Side-chain requirements of a minibinder against a HAD-IIIA family hydrolase

A lysine near the end of a short helix is the most distinctive residue of the site examined here, presenting both its backbone and its long, charged side chain to the binder. The target is a HAD-IIIA family hydrolase from Bacteroidota, possibly a single domain of it, and the binder is a helical miniprotein of 91 residues. All structures and binding effects described are computed, not measured.

Target sequence: MSNYKNKLHQIKAFALDVDGVLTDGSVIATPDGDLIRSHYARDGYAIRKALEHGYCVAIITGATSPSVEKRYKLLGVTDIYMGALDKMPPFHQFCEKHNLDPSQVAYAGDDIPDIPPMLACGLGFCPSDAATEVRKIARYISPFPGGHGCARDIIEQVLKLHGKWYKGSEGLPENMLKTVSE

Starting binder: MSLMDVLERLVDALDDLASLTRTDDRSYRFRYWIDQFKDLSRRASAEERAAIQARVLEELAKVKAESAGGSPEAYFYKKSIYLYFYYYLAA

A model of the two together, with the target as the first chain:
């Protein structure tokens, strides 16, 4: 029997790294010094569905680019921790803010800085192309690579288990629908 | 089984895990002992927590000594895990 599936039913929150999880980890450096990323729309859909059904979602990233913050604000995420070189303080802050036991959080990480929160949480998981060190300690290795559905993989499994994935609207807020159509 | 006994199992499991190039066989031992440690640490006394912290500092010193002649990747991998024990599980 799969060891990780016993952890799914207690999950009430998701904490997600950006680079290498919600993106493929590549950036396009412009002459102006900007860092452009490709985000995956199907992960965005899953994040919106989770928020719609009352799950807490945090973004915890070392990234500082304003476009990253704006992307996830538009999906409805309010718990965005930018410039996080140590991931544990924002992880604890997220749990305290929402009265979450760490066992109720699924954490997606891909690289060595993600190891402490992946150990602290209820379900530390990673994309298929995560660093070897991360894959050694992850409770679940998604078949999807970073930026190609690994976050949606677990979000969808949790919401299906709780009978919520197929319920409700199509999950897009007015401001996100406006942005997407633009 | 005491919290210290579980920590000793974790130290052994981490040493095994850090030496492997494949993930499959040893990760189950490590995850099992992580769960046991997390469960027991919820009810640990102040004396037990202090003993755990002292033992973890001992291992951190070994990891630092190993990094002087070894791989930076192994250092950061073990360091991340032992710092988690020191600051967030045993504190």
């Amino acid at each position: 029997m799969s060891n990780y599936k016993n952890k799914l039913h207690q999950i009430k929150a998701f904490a997600l790294d950006v680079d290498g999880v919600l993106t493929d980890g590549s950036v396009i450096a412009t002459p102006d010094g900007d860092l452009i990323r490709s985000h995956y729309a199907r992960d965005g859909y899953a994040i919106r569905k989770a928020l719609e059904h009352g799950y807490c979602v945090a973004i915890i990233t070392g990234a500082t680019s304003p476009s990253v913050e704006k992307r996830y604000k538009l999906l409805g995420v309010t718990d965005i921790y930018m410039g996080a070189l140590d991931k544990m303080p924002p992880f604890h802050q997220f749990c305290e803010k929402h009265n979450l036991d760490p066992s109720q959080v699924a954490y997606a990480g891909d690289d060595i800085p993600d190891i402490p929160p992946m150990l602290a949480c209820g379900l530390g998981f990673c994309p298929s192309d995560a660093a070897t060190e991360v894959r050694k300690i992850a409770r679940y290795i998604s078949p999807f690579p970073g930026g190609h559905g690994c976050a949606r993989d677990i979000i969808e499994q949790v919401l299906k288990l709780h009978g919520k994935w197929y319920k409700g609207s199509e999950g897009l807020p007015e401001n996100m629908l406006k942005t997407v159509s633009e | 089984m005491s919290l210290m006994d579980v920590l000793e199992r974790l130290v052994d499991a981490l040493d095994d895990l850090a030496s492997l190039t494949r993930t499959d066989d040893r990760s189950y031992r490590f995850r099992y002992w992580i769960d046991q440690f997390k469960d027991l640490s919820r009810r640990a006394s102040a004396e037990e927590r202090a003993a755990i912290q002292a033992r973890v500092l001992e291992e951190l010193a070994k990891v630092k000594a190993e990094s002087a002649g070894g791989s930076p990747e192994a250092y950061f991998y073990k360091k991340s895990i032992y710092l988690y024990f020191y600051y967030y599980l045993a504190a």

In the starting model, the end of the binder's first helix and the following loop meet this lysine, Lys136. Binder helix 2 faces target Lys7, Asp101, Ile137 and Arg139, while helix 4 lies along target Ile115, Pro116, Leu119 and Ala120. Each mutant is made from, and compared with, the best design so far, called the parent.

1. Grafting Arg31Leu onto the parent improves its predicted grip on the target. In helix 2, Arg31 lies against target Arg139, one positive side chain beside another. Leucine keeps that contact and also reaches target Ile137, so the gain plausibly comes from exchanging a like charge for a nonpolar surface. The swap is carried forward.

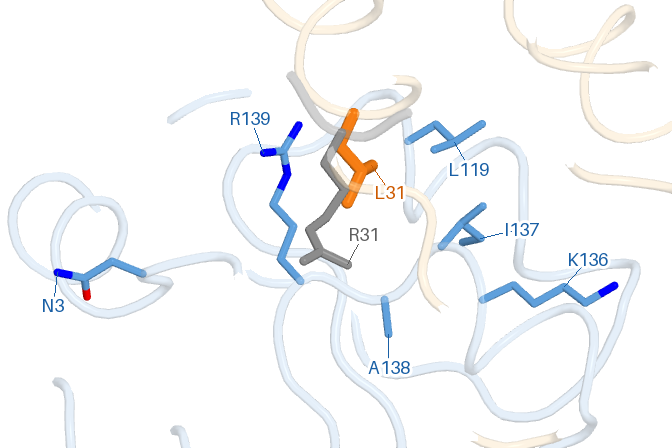
Arg31Leu near target Ile137 and Arg139, with the old side chain gray, the new one orange and target residues blue. In every panel, a dashed line is a polar contact in that particular model; the text follows the consensus of the predictions, so the two can differ.

2. After Tyr77Phe, the predicted affinity is higher. In helix 4, the tyrosine rests on target Ile115 and Glu133, whereas phenylalanine settles against Glu133, Lys136 and Ile137. Binder residues 30, 31 and 80 each give up a contact, but the ring probably sits more comfortably here without a hydroxyl that needs water or a bonding partner. This mutant becomes the parent.

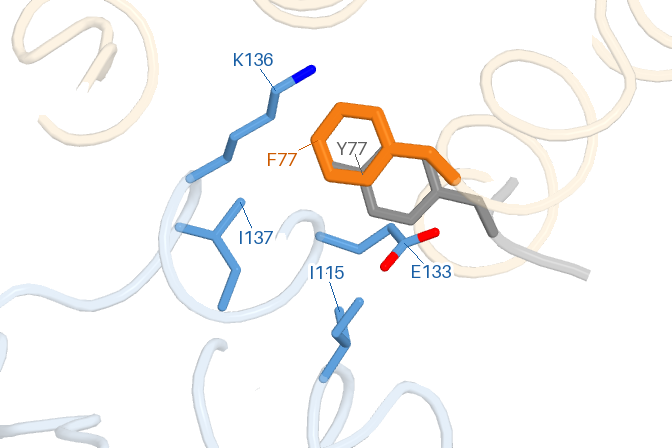
Tyr77Phe among target Ile115, Glu133, Lys136 and Ile137.

3. For Arg42Lys with Ile81Leu, the forecast is that binding deteriorates. Arg42, in helix 2, forms a salt bridge with target Asp101, which the shorter lysine scarcely reaches. In helix 4, Leu81 only grazes target Leu119, where isoleucine makes firm contact, and binder Tyr84 loses target Ala120. Either conservative swap could be responsible, and neither is kept.

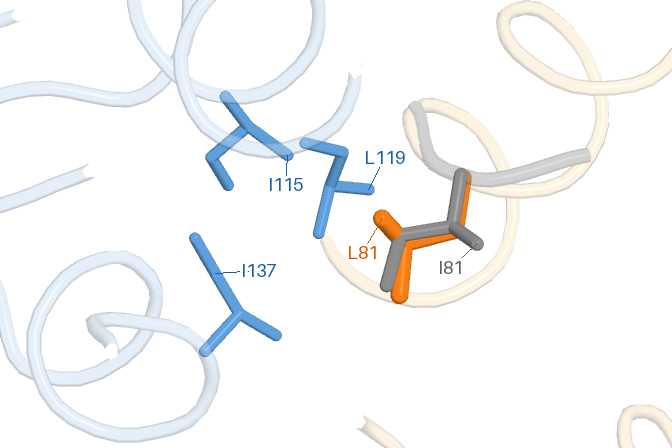
Ile81Leu beside target Ile115, Leu119 and Ile137.

4. Leu17Tyr is predicted to weaken binding. Leu17, in helix 1, rests against target Lys136 and hydrogen-bonds to it through the backbone. Tyrosine holds no lasting contact with the target, which suggests that a bulkier side chain can displace even a main-chain interaction. Leucine stays.

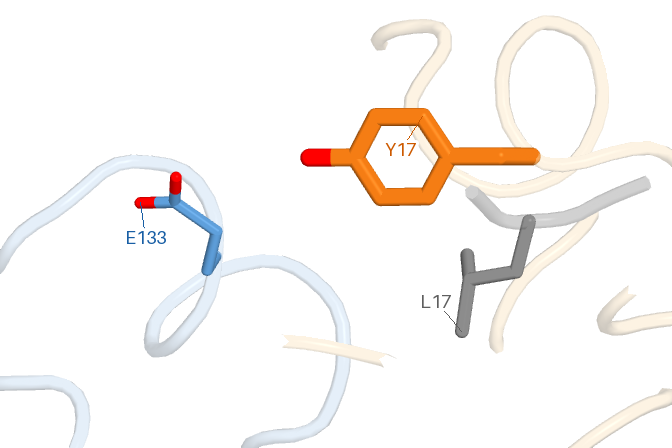
Leu17Tyr near target Glu133, with the old binder laid onto the new pose.

5. Introducing Asp35Glu loosens the modelled grip. Asp35, in helix 2, forms salt bridges with target Lys7 and Arg139. Glutamate keeps both and lies more closely along Arg139, while binder Lys38 no longer sits near that like charge. These contacts do not explain the loss, although a longer, more flexible side chain may cost more to hold in place. Aspartate is retained.

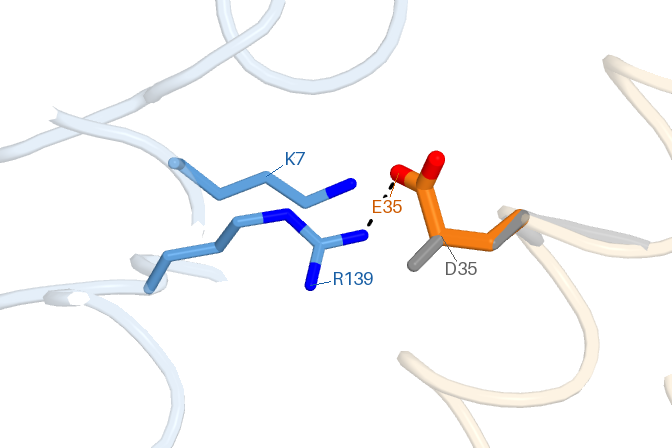
Asp35Glu with target Lys7 and Arg139.

6. With Phe77His, the computed affinity is lower. Histidine still meets target Glu133 and Lys136 and adds a hydrogen bond to the Glu133 backbone, but it loses Ile137. The new bond apparently does not repay the cost of placing a polar ring against a partly nonpolar surface, and the swap is dropped.

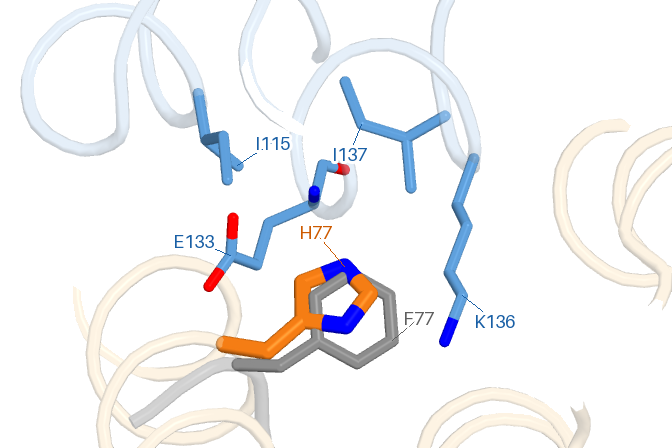
Phe77His among target Ile115, Glu133, Lys136 and Ile137.

7. The result for Leu31Ile with Lys38Val is that predicted binding deteriorates sharply. Lys38, in helix 2, hydrogen-bonds to the backbone of target Leu119, Ala120 and Cys121, where a helix ends and leaves carbonyl groups available. Valine can donate no such bonds and hardly reaches the surface. Residue 31 meanwhile shifts from target Arg139 to Ile137, and binder Ile34 replaces Ile81 against target Leu119. Loss of the lysine is the likelier cause, though the swaps are not separated. Both are discarded.

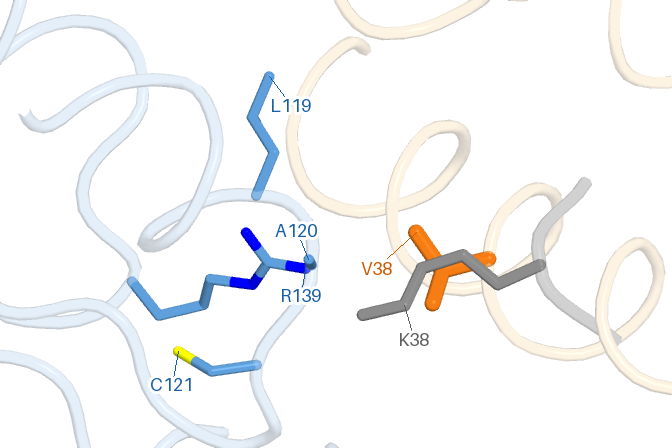
Lys38Val facing target Leu119, Ala120, Cys121 and Arg139.

8. Ile81Val together with Tyr84Phe is predicted to strengthen binding. Both helix 4 positions keep their partners, residue 81 against target Leu119 and residue 84 against Pro116, Leu119 and Ala120. Binder Phe77 and Ser80 now also reach target Ile115. Trimming a methyl group and a hydroxyl may let the helix seat more closely on this hydrophobic patch, but the credit cannot be divided. The pair is carried forward.

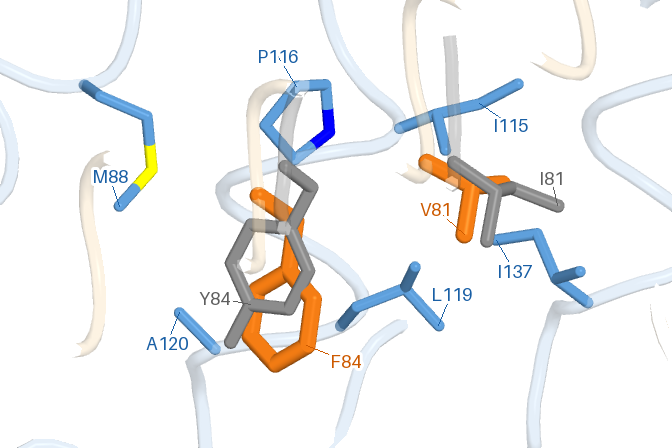
Tyr84Phe and Ile81Val against target Met88, Ile115, Pro116, Leu119 and Ala120.

9. Grafting Asp35Phe and Leu83Tyr onto the parent greatly loosens its predicted grip. The mutant cannot be placed reliably on the target, so its contacts are unknown. Leu83, in helix 4, has no stable target contact to lose, whereas phenylalanine at 35 removes the charge that pairs with target Lys7 and Arg139. That swap is the more plausible cause, though unproven, and the parent stands.

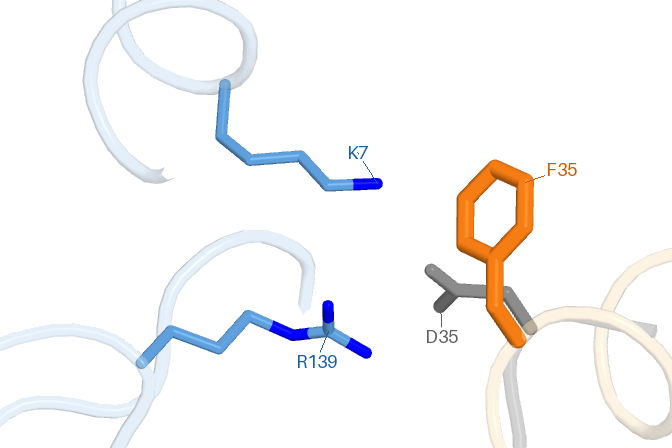
Asp35Phe near target Lys7 and Arg139, with the mutant laid onto the parent's pose.

10. After Leu17Gln and Ser80Arg, the expected affinity is lower. Glutamine at 17, like tyrosine before it, loses hold of target Lys136. In helix 4, Ser80 touches only target Ile115, while arginine spreads across Ile112, Pro113, Ile115 and Pro116. This wider contact lays a charge on nonpolar residues without a salt bridge, so either swap may do harm. Neither is adopted.

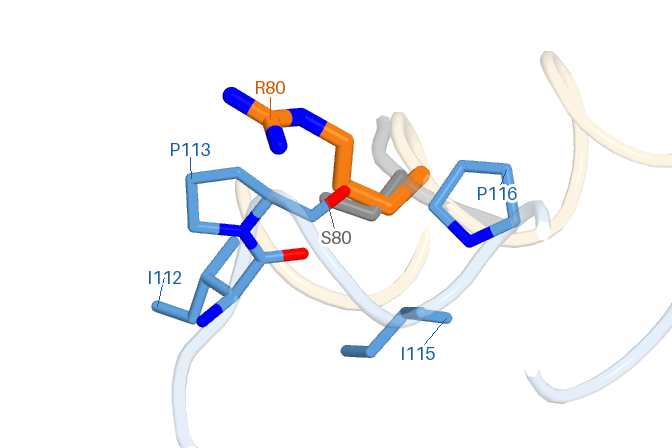
Ser80Arg across target Ile112, Pro113, Ile115 and Pro116.

11. For Leu31Tyr with Ala91Gln, modelled binding deteriorates. Tyrosine extends the contact at 31 from target Arg139 to Ile137 and Ala138, hydrogen-bonding to the Ala138 backbone. At the binder's C-terminus, glutamine hydrogen-bonds to target His92, which alanine only brushes. Both positions gain contacts, which leaves the decline unexplained, and the parent is unchanged.

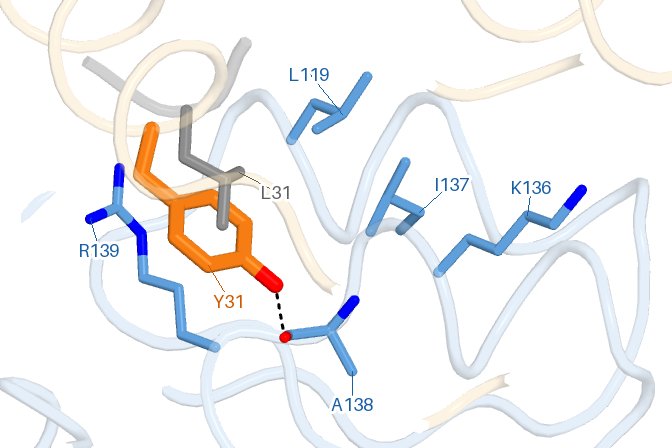
Leu31Tyr beside target Ile137, Ala138 and Arg139.

12. Asp35Ser combined with Arg42Glu is predicted to weaken binding. Serine replaces the salt bridges to target Lys7 and Arg139 with a hydrogen bond to Arg139 alone, and Glu42 sets a negative charge beside target Asp101. A new contact between binder Thr23 and target Lys136 apparently does not offset this loss of charge pairing. Both swaps are dropped.

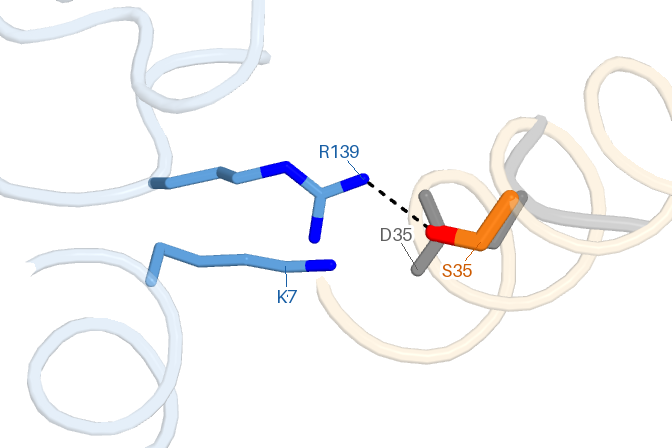
Asp35Ser with target Lys7 and Arg139.

13. Adding Ala18Pro and Phe77Gln slackens the computed grip. In helix 1, residue 18 gains a backbone hydrogen bond to target Lys136, but binder Leu17 no longer rests against that lysine. Gln77 bonds to the backbone of target Glu133, as histidine does, while losing Ile115, Lys136 and Ile137. The result fits a dislike of polar groups at 77, though proline may also disturb its helix. The pair is not kept.

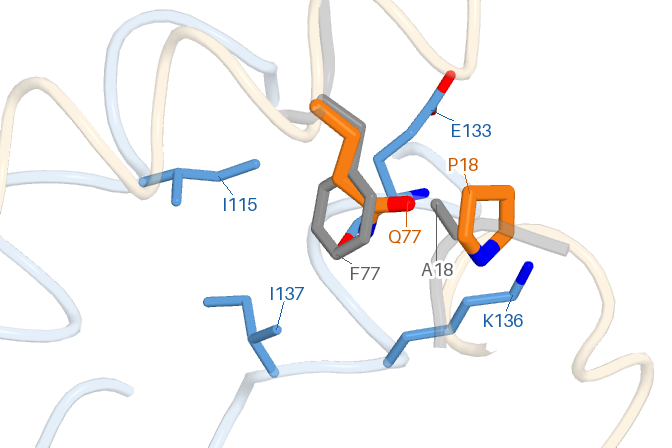
Phe77Gln and Ala18Pro, with target Ile115, Glu133, Lys136 and Ile137.

14. After Tyr28Gln, the predicted affinity is about the same. Tyr28, in helix 2, only skims target Met1, and glutamine makes no persistent contact. The position appears peripheral, and the parent keeps its tyrosine.

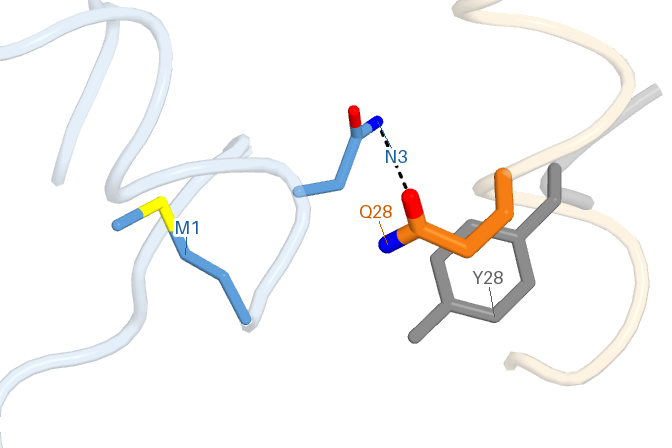
Tyr28Gln near target Met1 and Asn3.

15. For Tyr28Gln paired with Phe77Leu, the prediction is that binding improves. Gln28 remains marginal and makes little difference alone, so the gain probably belongs to Leu77. The leucine touches only target Glu133, giving up Ile115, Lys136 and Ile137, but other residues engage: binder Arg22 hydrogen-bonds to the backbone of target Arg135 and lies along Lys136, and binder Glu73 meets target Thr132. A smaller nonpolar residue may allow these neighbors to close in. Both swaps are carried forward.

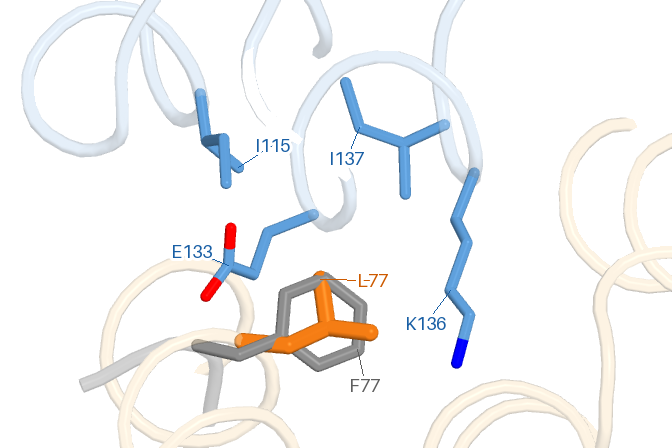
Phe77Leu among target Ile115, Glu133, Lys136 and Ile137.

16. Leu77Tyr is predicted to weaken binding markedly. Restoring the original tyrosine adds contacts with target Ile115 and Lys136, and binder Ser80 bonds to the backbone of target Ile112, but the contacts just gained by binder Arg22 and Glu73 disappear. This supports the inference that bulk and polarity at 77 come at the expense of the surrounding interface. Leucine stays.

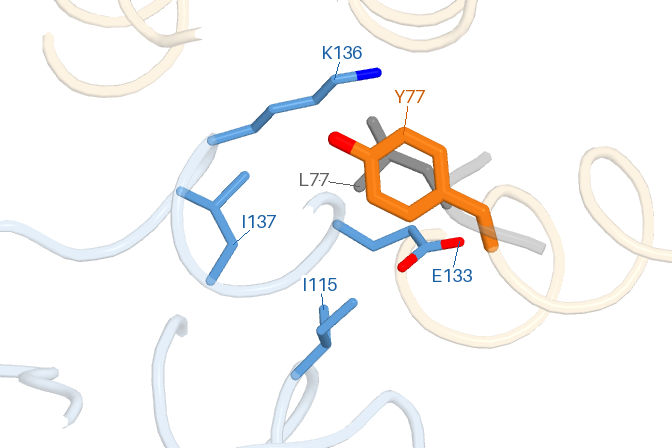
Leu77Tyr among target Ile115, Glu133, Lys136 and Ile137.

17. Grafting Phe30Trp onto the parent loosens its predicted grip. Phe30, in helix 2, spans target Leu119 and Ile137, whereas tryptophan keeps only Ile137. Binder Ala18 gains a backbone bond to target Lys136, but Arg22 and Ser27 lose their hydrogen bonds to the backbone of target Arg135 and Lys136. The larger ring seems to shift this part of the binder, and it is not adopted.

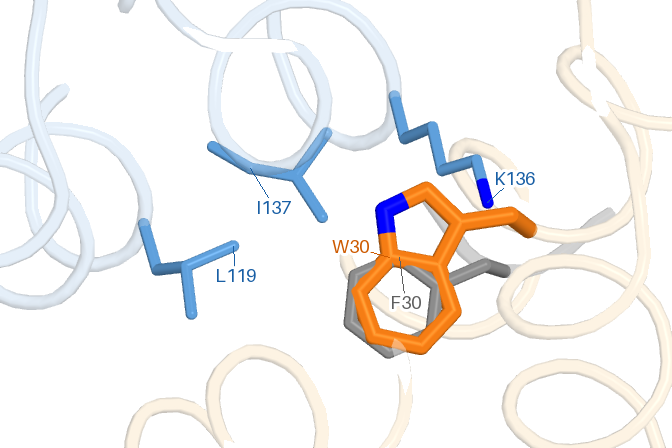
Phe30Trp beside target Leu119, Lys136 and Ile137.

The best design is mutant 15, which differs from the start by Tyr28Gln, Arg31Leu, Tyr77Leu, Ile81Val and Tyr84Phe. It is predicted to bind far better than the starting design, and its interface is modelled with confidence.

Final binder: MSLMDVLERLVDALDDLASLTRTDDRSQRFLYWIDQFKDLSRRASAEERAAIQARVLEELAKVKAESAGGSPEAYFLKKSVYLFFYYYLAA

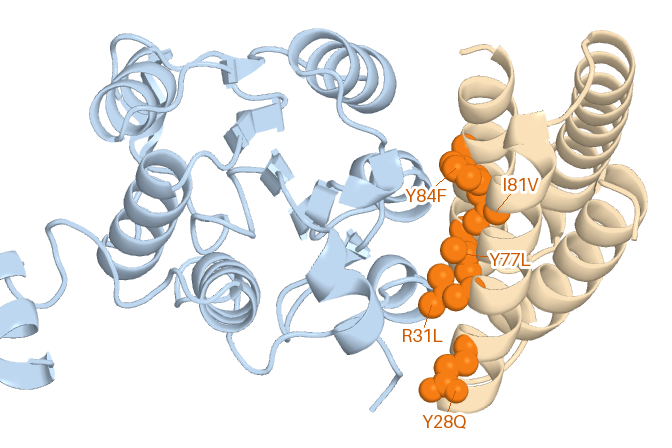
The final complex, with the target pale blue, the binder pale orange and side chains that differ from the start shown as orange spheres.

The predictions favor a closely fitted nonpolar center. Binder Phe30, Ile34, Val81 and Phe84 gather around target Leu119, with the two rings extending to Ile137, Pro116 and Ala120. Leucine is the preferred residue tried at 31, against target Arg139, and at 77, against target Glu133. Around target Lys136, the models favor keeping binder Leu17 and leaving room for the hydrogen bonds of Leu20, Arg22 and Ser27 and the salt bridge from Glu73.

At the rim, they favor charges of the right sign and reach: aspartate at 35 for target Lys7 and Arg139, lysine at 38 for the backbone of target Leu119 to Cys121, and arginine at 42 for target Asp101, although the evidence for the last two comes from paired swaps. They argue against disturbing these charges, placing larger rings at 17 or 30, and putting polar groups at 77. On this surface, extra contacts made by one side chain are a poor guide to predicted affinity, and its effect on neighboring residues deserves equal attention.